A tryptophan, with a histidine beside it and a leucine one turn along, marks a helical face of the target, a hemerythrin from the Telluria group. The binder is a helical miniprotein of 94 residues.

Target sequence: MHTLLWSSAMELGHAGMDESHRLLFESLGRLARLADREFTPAWGALVQRLEADFREEEALMERLAHPGLRAHREQHASMLAPLHRATGALLRGDPAPARQALAQLPHWFVLHIVSMDLALAEAAANPLPPALRTASGPLHTYN

Starting binder sequence: MNEEKQELIDRVVERLVVFKKEAFRFIKENDDDDPEATERVLRLYKRMKRHAAEMQDLLNDDDEDDDDIIRRLRELLEKVEELKDEFEEILRRR

This is the structural model for those sequences.
Amino acid sequence: MHTLLWSSAMELGHAGMDESHRLLFESLGRLARLADREFTPAWGALVQRLEADFREEEALMERLAHPGLRAHREQHASMLAPLHRATGALLRGDPAPARQALAQLPHWFVLHIVSMDLALAEAAANPLPPALRTASGPLHTYN
Amino acid sequence: MNEEKQELIDRVVERLVVFKKEAFRFIKENDDDDPEATERVLRLYKRMKRHAAEMQDLLNDDDEDDDDIIRRLRELLEKVEELKDEFEEILRRR
């Protein structure tokens, strides 16, 4: 079994976000190796961290008037729903749904990051935020 | 865990990541020099985003049996390989 590992191909070009994503991937690996006794509180902390990270990303996109904001909110909700269901099962003593969700979370995140890269690369190459370049700019289909 | 399913997941995700990295590098290096090729690569990138969204939906689908998921993964891998082939054609014609 090959575990998905962090690599430079996942970098967005924003040092703070790239570091946060790398640390997240390391945390997922550690969580996957925990025994059931230690797993429940670590899972809860992970879900809370993801919720906070998603809120921060959405707030940034909102400040930038980013055209992909609605789609990103939908992606975040789609990921969180099974995590919340798995939390319920875990609190009832069944860790299997949470461990299954954990196995796919790194792949989901990589795909999410891939979806964000063009918008971030455009911002790094052009100092104006996308909203300030106009709604009809060349990259109006960000994300 | 079904090993074939997981291997296909890993393969599709890897292909998408590699394509994104190469397309971004092309766009960053060639945006001013070859705008027609850059626009073609941007269209391939939009197709890549659709495939990434489909993959995310596959990862969230707890109810489908493994045989159906594997079939959809093979189809998705073919679509991602088409992106790579078209990108290489753009590079070769320069």

All structures and binding outcomes here are computed; none is measured. Each design mutates the best binder so far, the template, and is compared with it.

## Design 1: M48Y/K49R

Were the binder to take on M48Y/K49R, the predicted result would be weaker binding. The mutations give helix 2 an aromatic ring while conserving a positive charge. Neither variant nor template docks reliably, so contacts cannot explain the loss.

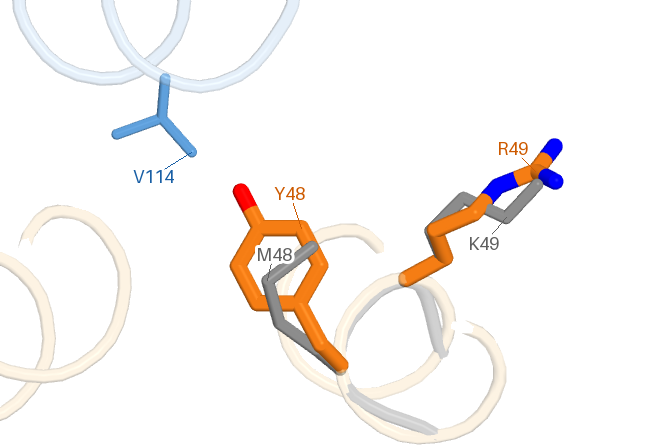
M48Y/K49R near target Val114, with the old binder laid onto the new pose, old side chains gray, new ones orange and target residues blue. Only one of the repeated predictions is pictured each time, with dashes for its possible hydrogen bonds; a bond that most other predictions lack is treated as absent in the text.

## Design 2: L42I/K49F

Following L42I/K49F, the complex is predicted to be less stable. Helix 2 gains a β-branched residue and trades a charge for a hydrophobic ring, but its placement remains too uncertain to suggest a cause.

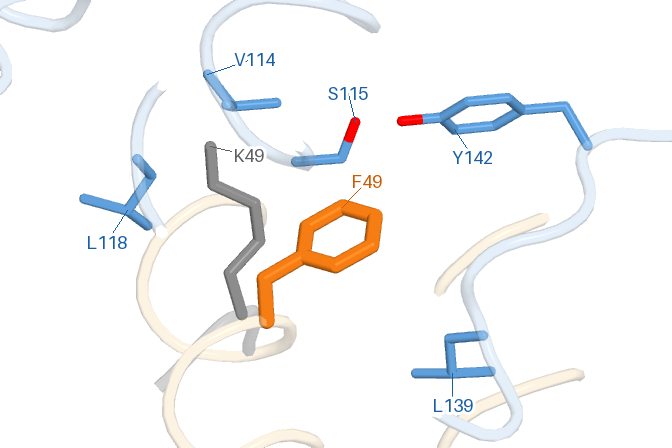
K49F near target Val114, Ser115 and Leu118, with the old binder laid onto the new pose.

## Design 3: L59E/N60W

If the binder takes on L59E/N60W, its predicted engagement is about the same. An acid and an indole at the end of helix 2 establish no definite binding mode, and the template stands.

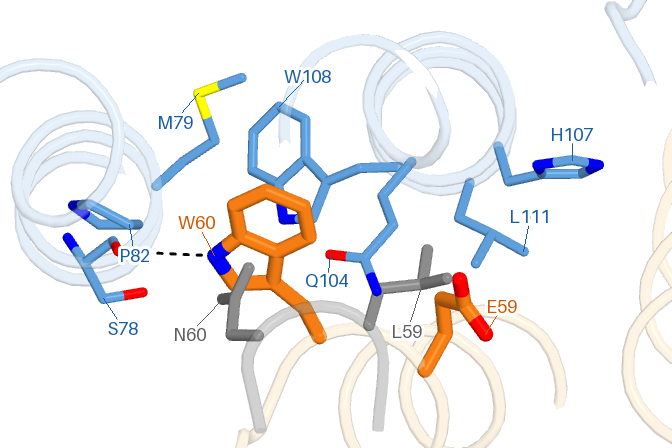
L59E/N60W near target Gln104, His107 and Trp108.

## Design 4: I27Q/E29K

The computed annotation for I27Q/E29K is affinity-enhancing, and both mutations enter the template. A credible pose emerges, although binder Gln27 only grazes target Glu122 and Pro130, and binder Lys29 has no consistent partner. Direct contacts therefore explain little of the benefit from this more polar, more positive stretch of helix 1.

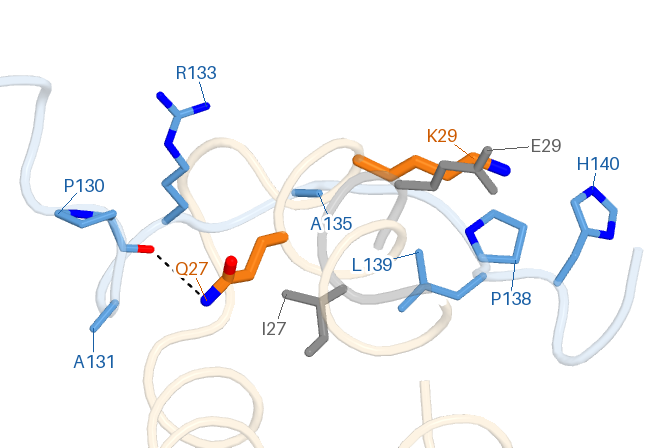
I27Q/E29K near target Pro130, Ala131 and Arg133.

## Design 5: Q27V/Q56R

Adopting Q27V/Q56R would bring a predicted loss of binding. In the template, binder Gln56 hydrogen-bonds to target Gln75 and rests against Trp108 and Leu111, while binder Gln27 is peripheral. The variant has no dependable pose, and either mutation could be responsible.

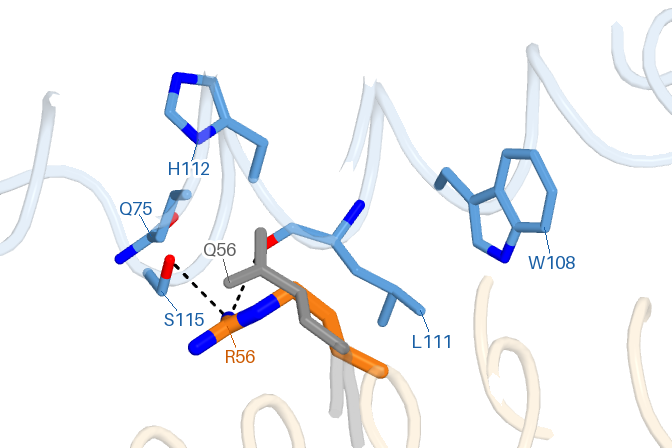
Q56R near target Gln75, Trp108 and Leu111.

## Design 6: K49F/Q56R

Following K49F/Q56R, the modelled complex is less stable. Binder Lys49, which brushes target Ser115, turns aromatic, and docking again becomes uncertain. Arg56 is shared with the previous design, but neither tests it alone.

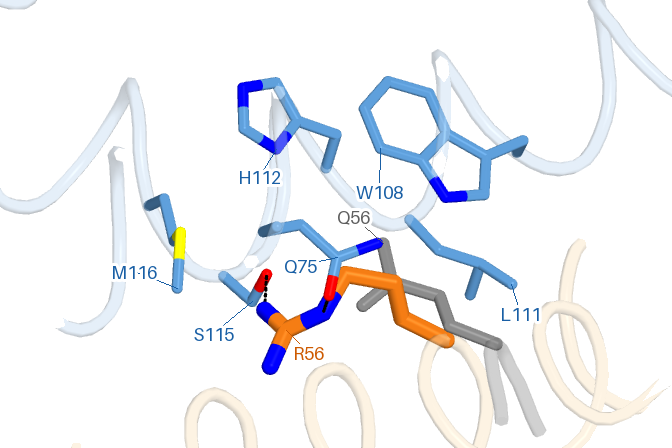
Q56R near target Trp108, Leu111 and Ser115.

## Design 7: K29S/D33N

If the binder takes on K29S/D33N, its engagement is expected to be preserved. Neither position touches the target consistently, with or without its charge. The pose differs but offers no advantage, so the template is retained.

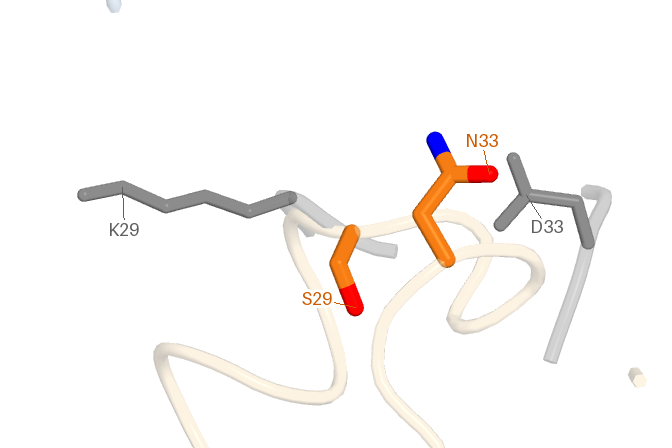
K29S/D33N, with the old binder laid onto the new pose and no target residue close enough to draw.

## Design 8: K29R/D33E/K49E

K29R/D33E/K49E is computed to be affinity-reducing. Two conservative changes lie outside the interface, while K49E reverses a charge beside target Ser115. The reversal is a plausible cause, but it is not isolated, and the variant cannot be placed reliably.

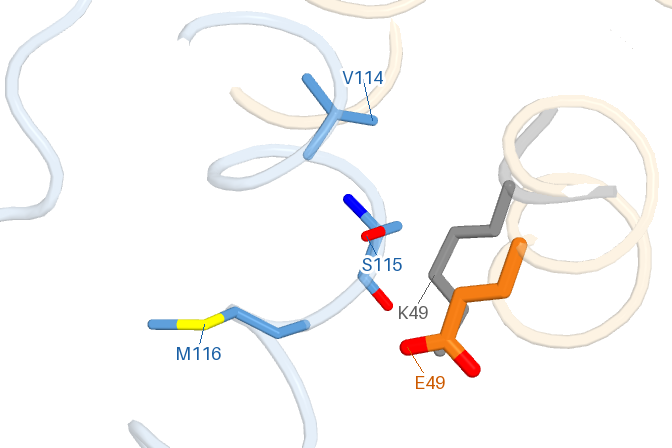
K49E near target Val114, Ser115 and Met116.

## Design 9: D10S/Q56Y/L59F

Were the binder to take on D10S/Q56Y/L59F, predicted binding would decline. In the template, binder Asp10 hydrogen-bonds to target His107, binder Gln56 to target Gln75, and binder Leu59 lies against target His107 and Trp108. Shortening the first and making the others aromatic may disturb several supports at once, and no clear pose survives.

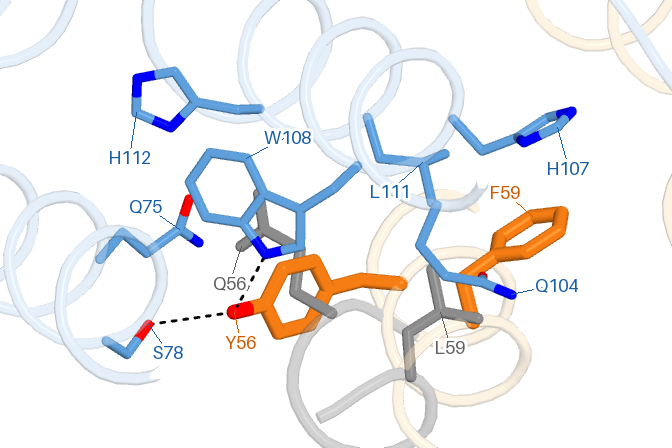
Q56Y/L59F near target Gln75, His107 and Trp108.

## Design 10: E14L/K20M/Q56R

Following E14L/K20M/Q56R, the complex is predicted to be more stable, and all three are carried forward. Binder Met20 keeps lysine's contact with target Val114 and adds Ser115, plausibly because an uncharged chain suits the valine's surroundings. Binder Arg56 still lies on target Trp108 and Leu111, but hydrogen-bonds to Ser115 where glutamine reached Gln75. Position 14 remains without a steady partner.

The pose also shifts. Binder Leu16 and Val17 meet target Leu111 and Val110, respectively, and binder Lys21 bonds to the target's Ala9 backbone, while binder Val13 and Met48 leave target Val110 and Val114. Arg56 is acceptable in this setting, although no single mutation can be credited.

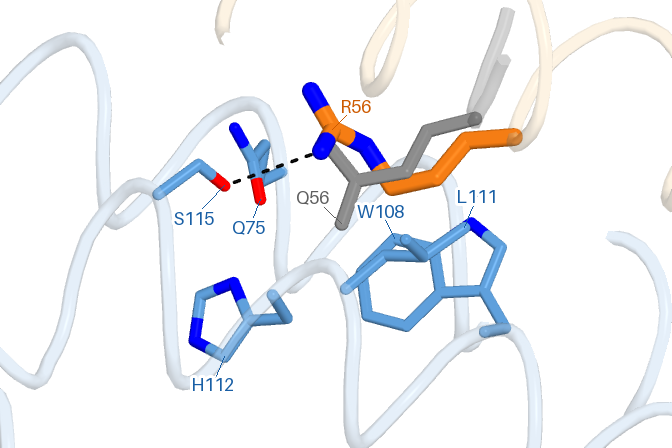
Q56R among target Gln75, Trp108, Leu111 and Ser115.

## Design 11: V13N/M20H/R25Y

If the binder takes on V13N/M20H/R25Y, its predicted engagement is severely impaired. Binder Val13 had covered target His107 and Leu111, Met20 had covered target Val114 and Ser115, and Arg25 had bonded to the target's Leu12 backbone. The pose becomes unreliable, perhaps because polar groups replace hydrophobic ones just as that bond's donor is removed.

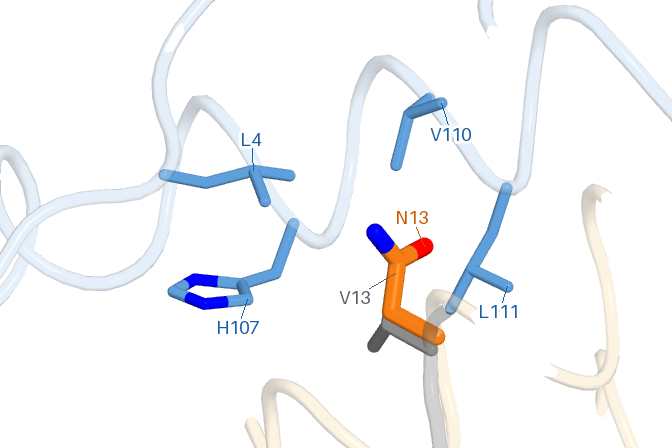
V13N near target His107, Val110 and Leu111, with the variant laid onto the earlier pose.

## Design 12: I9K/V17A

The computed annotation for I9K/V17A is strongly affinity-enhancing, and the pair joins the template. Binder Lys9 keeps isoleucine's contact with target His107 and adds a hydrogen bond to Gln104, as suits a long chain ending in an amine. Binder Ala17 only skims target Ala9, Val110 and Val114, whereas valine pressed against the latter two.

The smaller residue may let helix 1 seat better, since binder Asp10 and Val13 gain contacts with target Leu4 and Val110, respectively. Binder Gln6 moves its hydrogen bond from target Gln104 to the Ala103 backbone. In exchange, binder Leu16 leaves target Leu111, and binder Tyr45 releases the target's Val114 backbone.

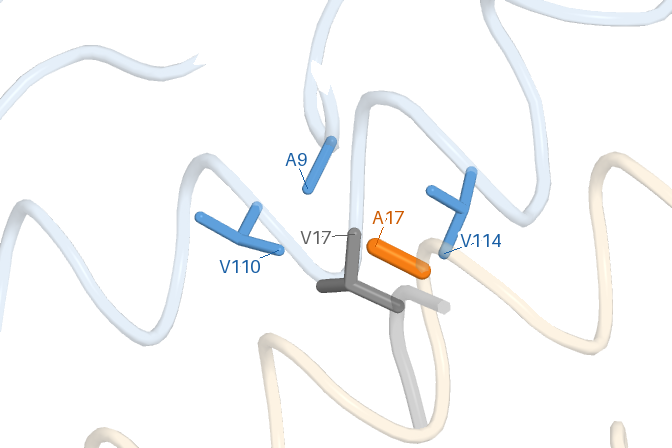
V17A beside target Ala9, Val110 and Val114.

## Design 13: K9H/D10N/R56L

Adopting K9H/D10N/R56L would bring a large predicted loss of binding. Binder His9 stays against target His107 but lacks the bond to Gln104. Binder Asn10, now uncharged, still bonds to target His107 and takes the backbone of His2, while binder Leu56 adds target Gln75 to its packing. Binder Gln6 and Leu59 also lose hydrogen bonds, suggesting that extra packing cannot replace the polar network.

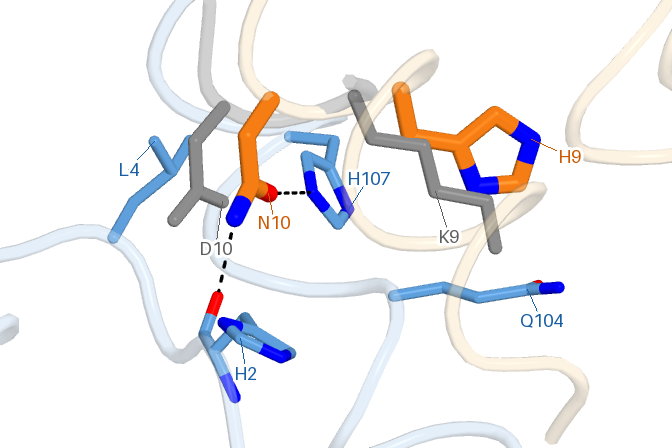
K9H/D10N near target His2, Leu4, Gln104 and His107.

## Design 14: V13A/A52Y/L59Y

Following V13A/A52Y/L59Y, the modelled complex is far less stable. Binder Ala13 scarcely reaches target His107 and Val110, and abandons Leu111. Binder Tyr52 meets that leucine more fully than alanine did, but binder Tyr59 loses target Gln104, and binder Arg56 loses target Trp108 and Leu111. Hollowing one helix while enlarging the other probably spoils their joint fit.

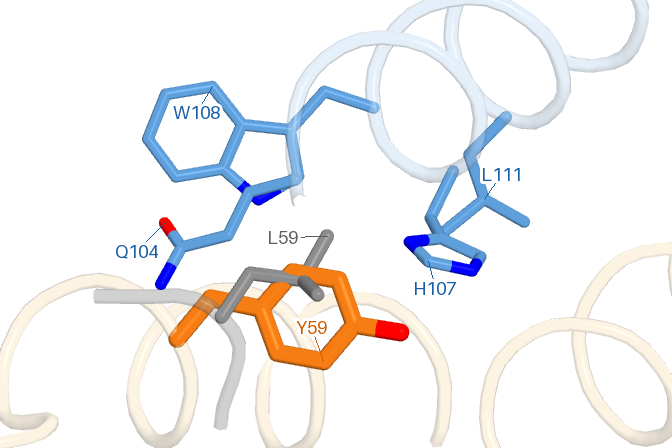
L59Y near target Gln104, His107 and Trp108.

## Design 15: D10F/Y45W

If the binder takes on D10F/Y45W, its engagement is expected to be greatly impaired. Binder Phe10 still touches target Leu4 but cannot form aspartate's hydrogen bonds to His2 and His107. Binder position 45 remains marginal beside target Val114, making the lost bonds the likelier explanation.

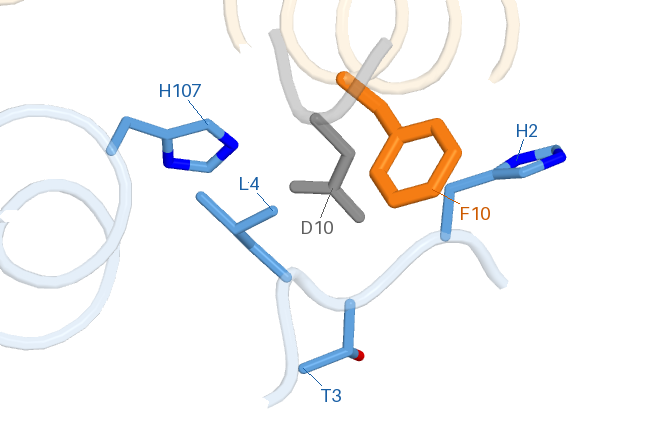
D10F near target His2, Leu4 and His107.

## Design 16: F24R/K46F/M55V

F24R/K46F/M55V is computed to be strongly affinity-reducing. Binder Arg24 keeps phenylalanine's contacts with target Leu118 and Ala119, forms a salt bridge with Glu122 and bonds to the Leu139 backbone. Binder Phe46 newly reaches target Tyr142, and binder Val55 stays on target Leu111. These gains apparently cannot offset losing the ring at 24, binder Arg25's bond to target Leu12 and binder Asn60's contact with target Trp108.

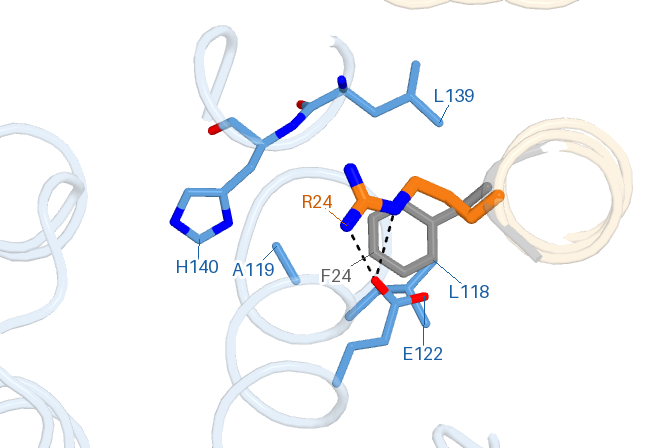
F24R near target Leu118, Ala119, Glu122 and Leu139.

## Design 17: K9I/L14E

Were the binder to take on K9I/L14E, predicted binding would fall sharply. Both mutations restore starting residues. Binder Ile9 touches target His107 but cannot hydrogen-bond to Gln104, and binder Glu14 gives up the contact that Leu14 now makes with target Leu4. Ala17 is still present, so it evidently cannot sustain the interface's advantage with these two reverted.

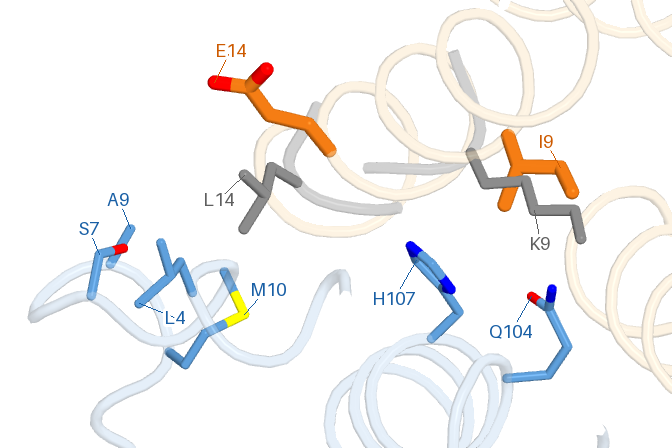
K9I/L14E near target Leu4, Gln104 and His107.

## Design 18: V13L/M55W

Following V13L/M55W, the complex is predicted to be much less stable. Binder Leu13 retains target His107, Val110 and Leu111, while binder Trp55 keeps target Leu111 and adds His107. However, binder Lys9 loses target Gln104 and His107, and binder Gln6 releases the target's Ala103 backbone. The added bulk may displace these neighbours.

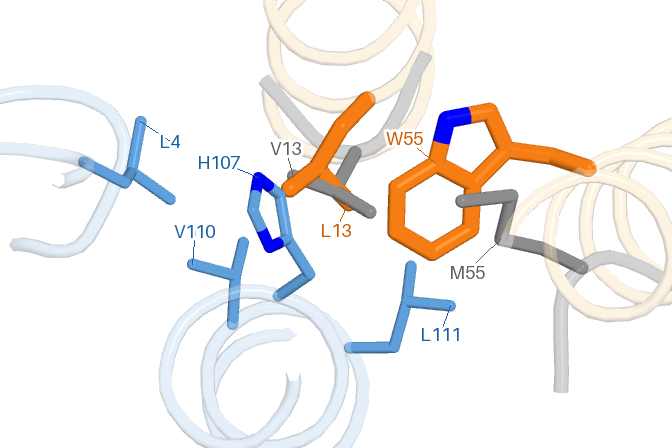
V13L/M55W near target His107, Val110 and Leu111.

## Design 19: K21N/L59F

If the binder takes on K21N/L59F, its modelled engagement is greatly impaired. Binder Lys21 bonds to the target backbone at Ser8, Ala9 and Glu11 and lies against Ala9 and Leu118; the shorter asparagine loses the Ser8 bond and that packing. Binder Phe59 adds target Leu111 but loses its backbone bond to Gln104. Either change could account for the decline.

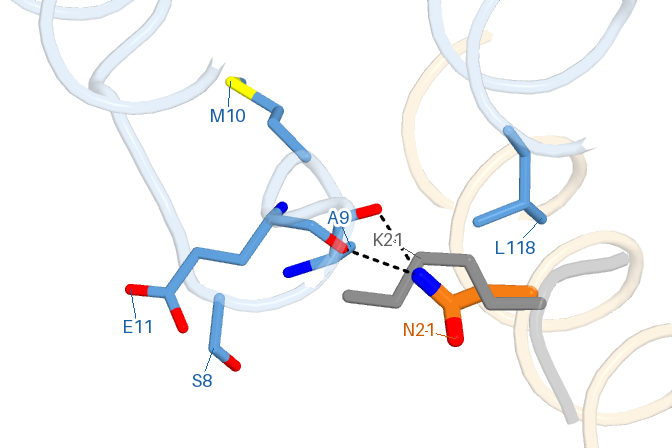
K21N near target Ser8, Ala9, Glu11 and Leu118.

## The resulting interface

Design 12 is the best overall, with far better predicted binding than the start and a confidently modelled interface. It carries I9K/E14L/V17A/K20M/I27Q/E29K/Q56R.

Final binder sequence: MNEEKQELKDRVVLRLAVFMKEAFRFQKKNDDDDPEATERVLRLYKRMKRHAAEMRDLLNDDDEDDDDIIRRLRELLEKVEELKDEFEEILRRR

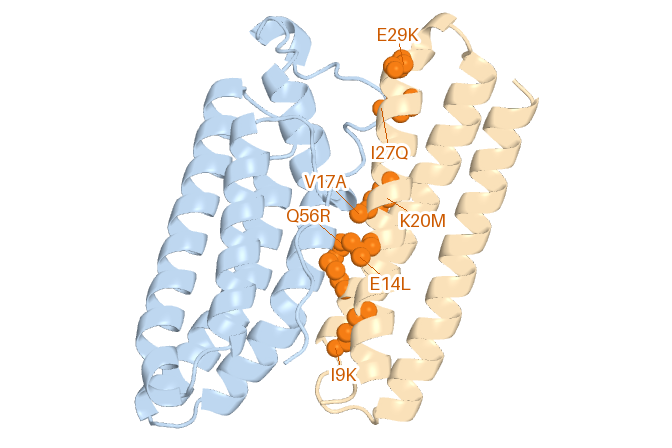
The final complex, with the target pale blue, the binder pale orange and side chains that differ from the start as orange spheres.

The predictions favor a closely fitted, largely nonpolar core along the target helix. On binder helix 1, this means valine at 13 against target His107, Val110 and Leu111, a small residue at 17, methionine at 20 against target Val114 and Ser115, and phenylalanine at 24 over target Leu118 and Ala119. From helix 2, binder Met55, Arg56, Leu59 and Asn60 together cover target Trp108 and Leu111.

Around this core, the favored binder places long, positive hydrogen-bond donors: Lys9 for target Gln104, and Lys21 and Arg25 for the target backbone between Ser8 and Leu12. Its Asp10 bridges target His2 and His107, its Gln6 reaches the target's Ala103 backbone, and its Leu14 covers target Leu4.

Because the mutations come in groups, individual preferences remain inferences. With that qualification, the predictions disfavor resizing or adding polarity at binder position 13, placing aromatics at 10, 55 or 59, shortening Lys9 or Lys21, and trading Phe24 for a charge, even when the variant gains new contacts.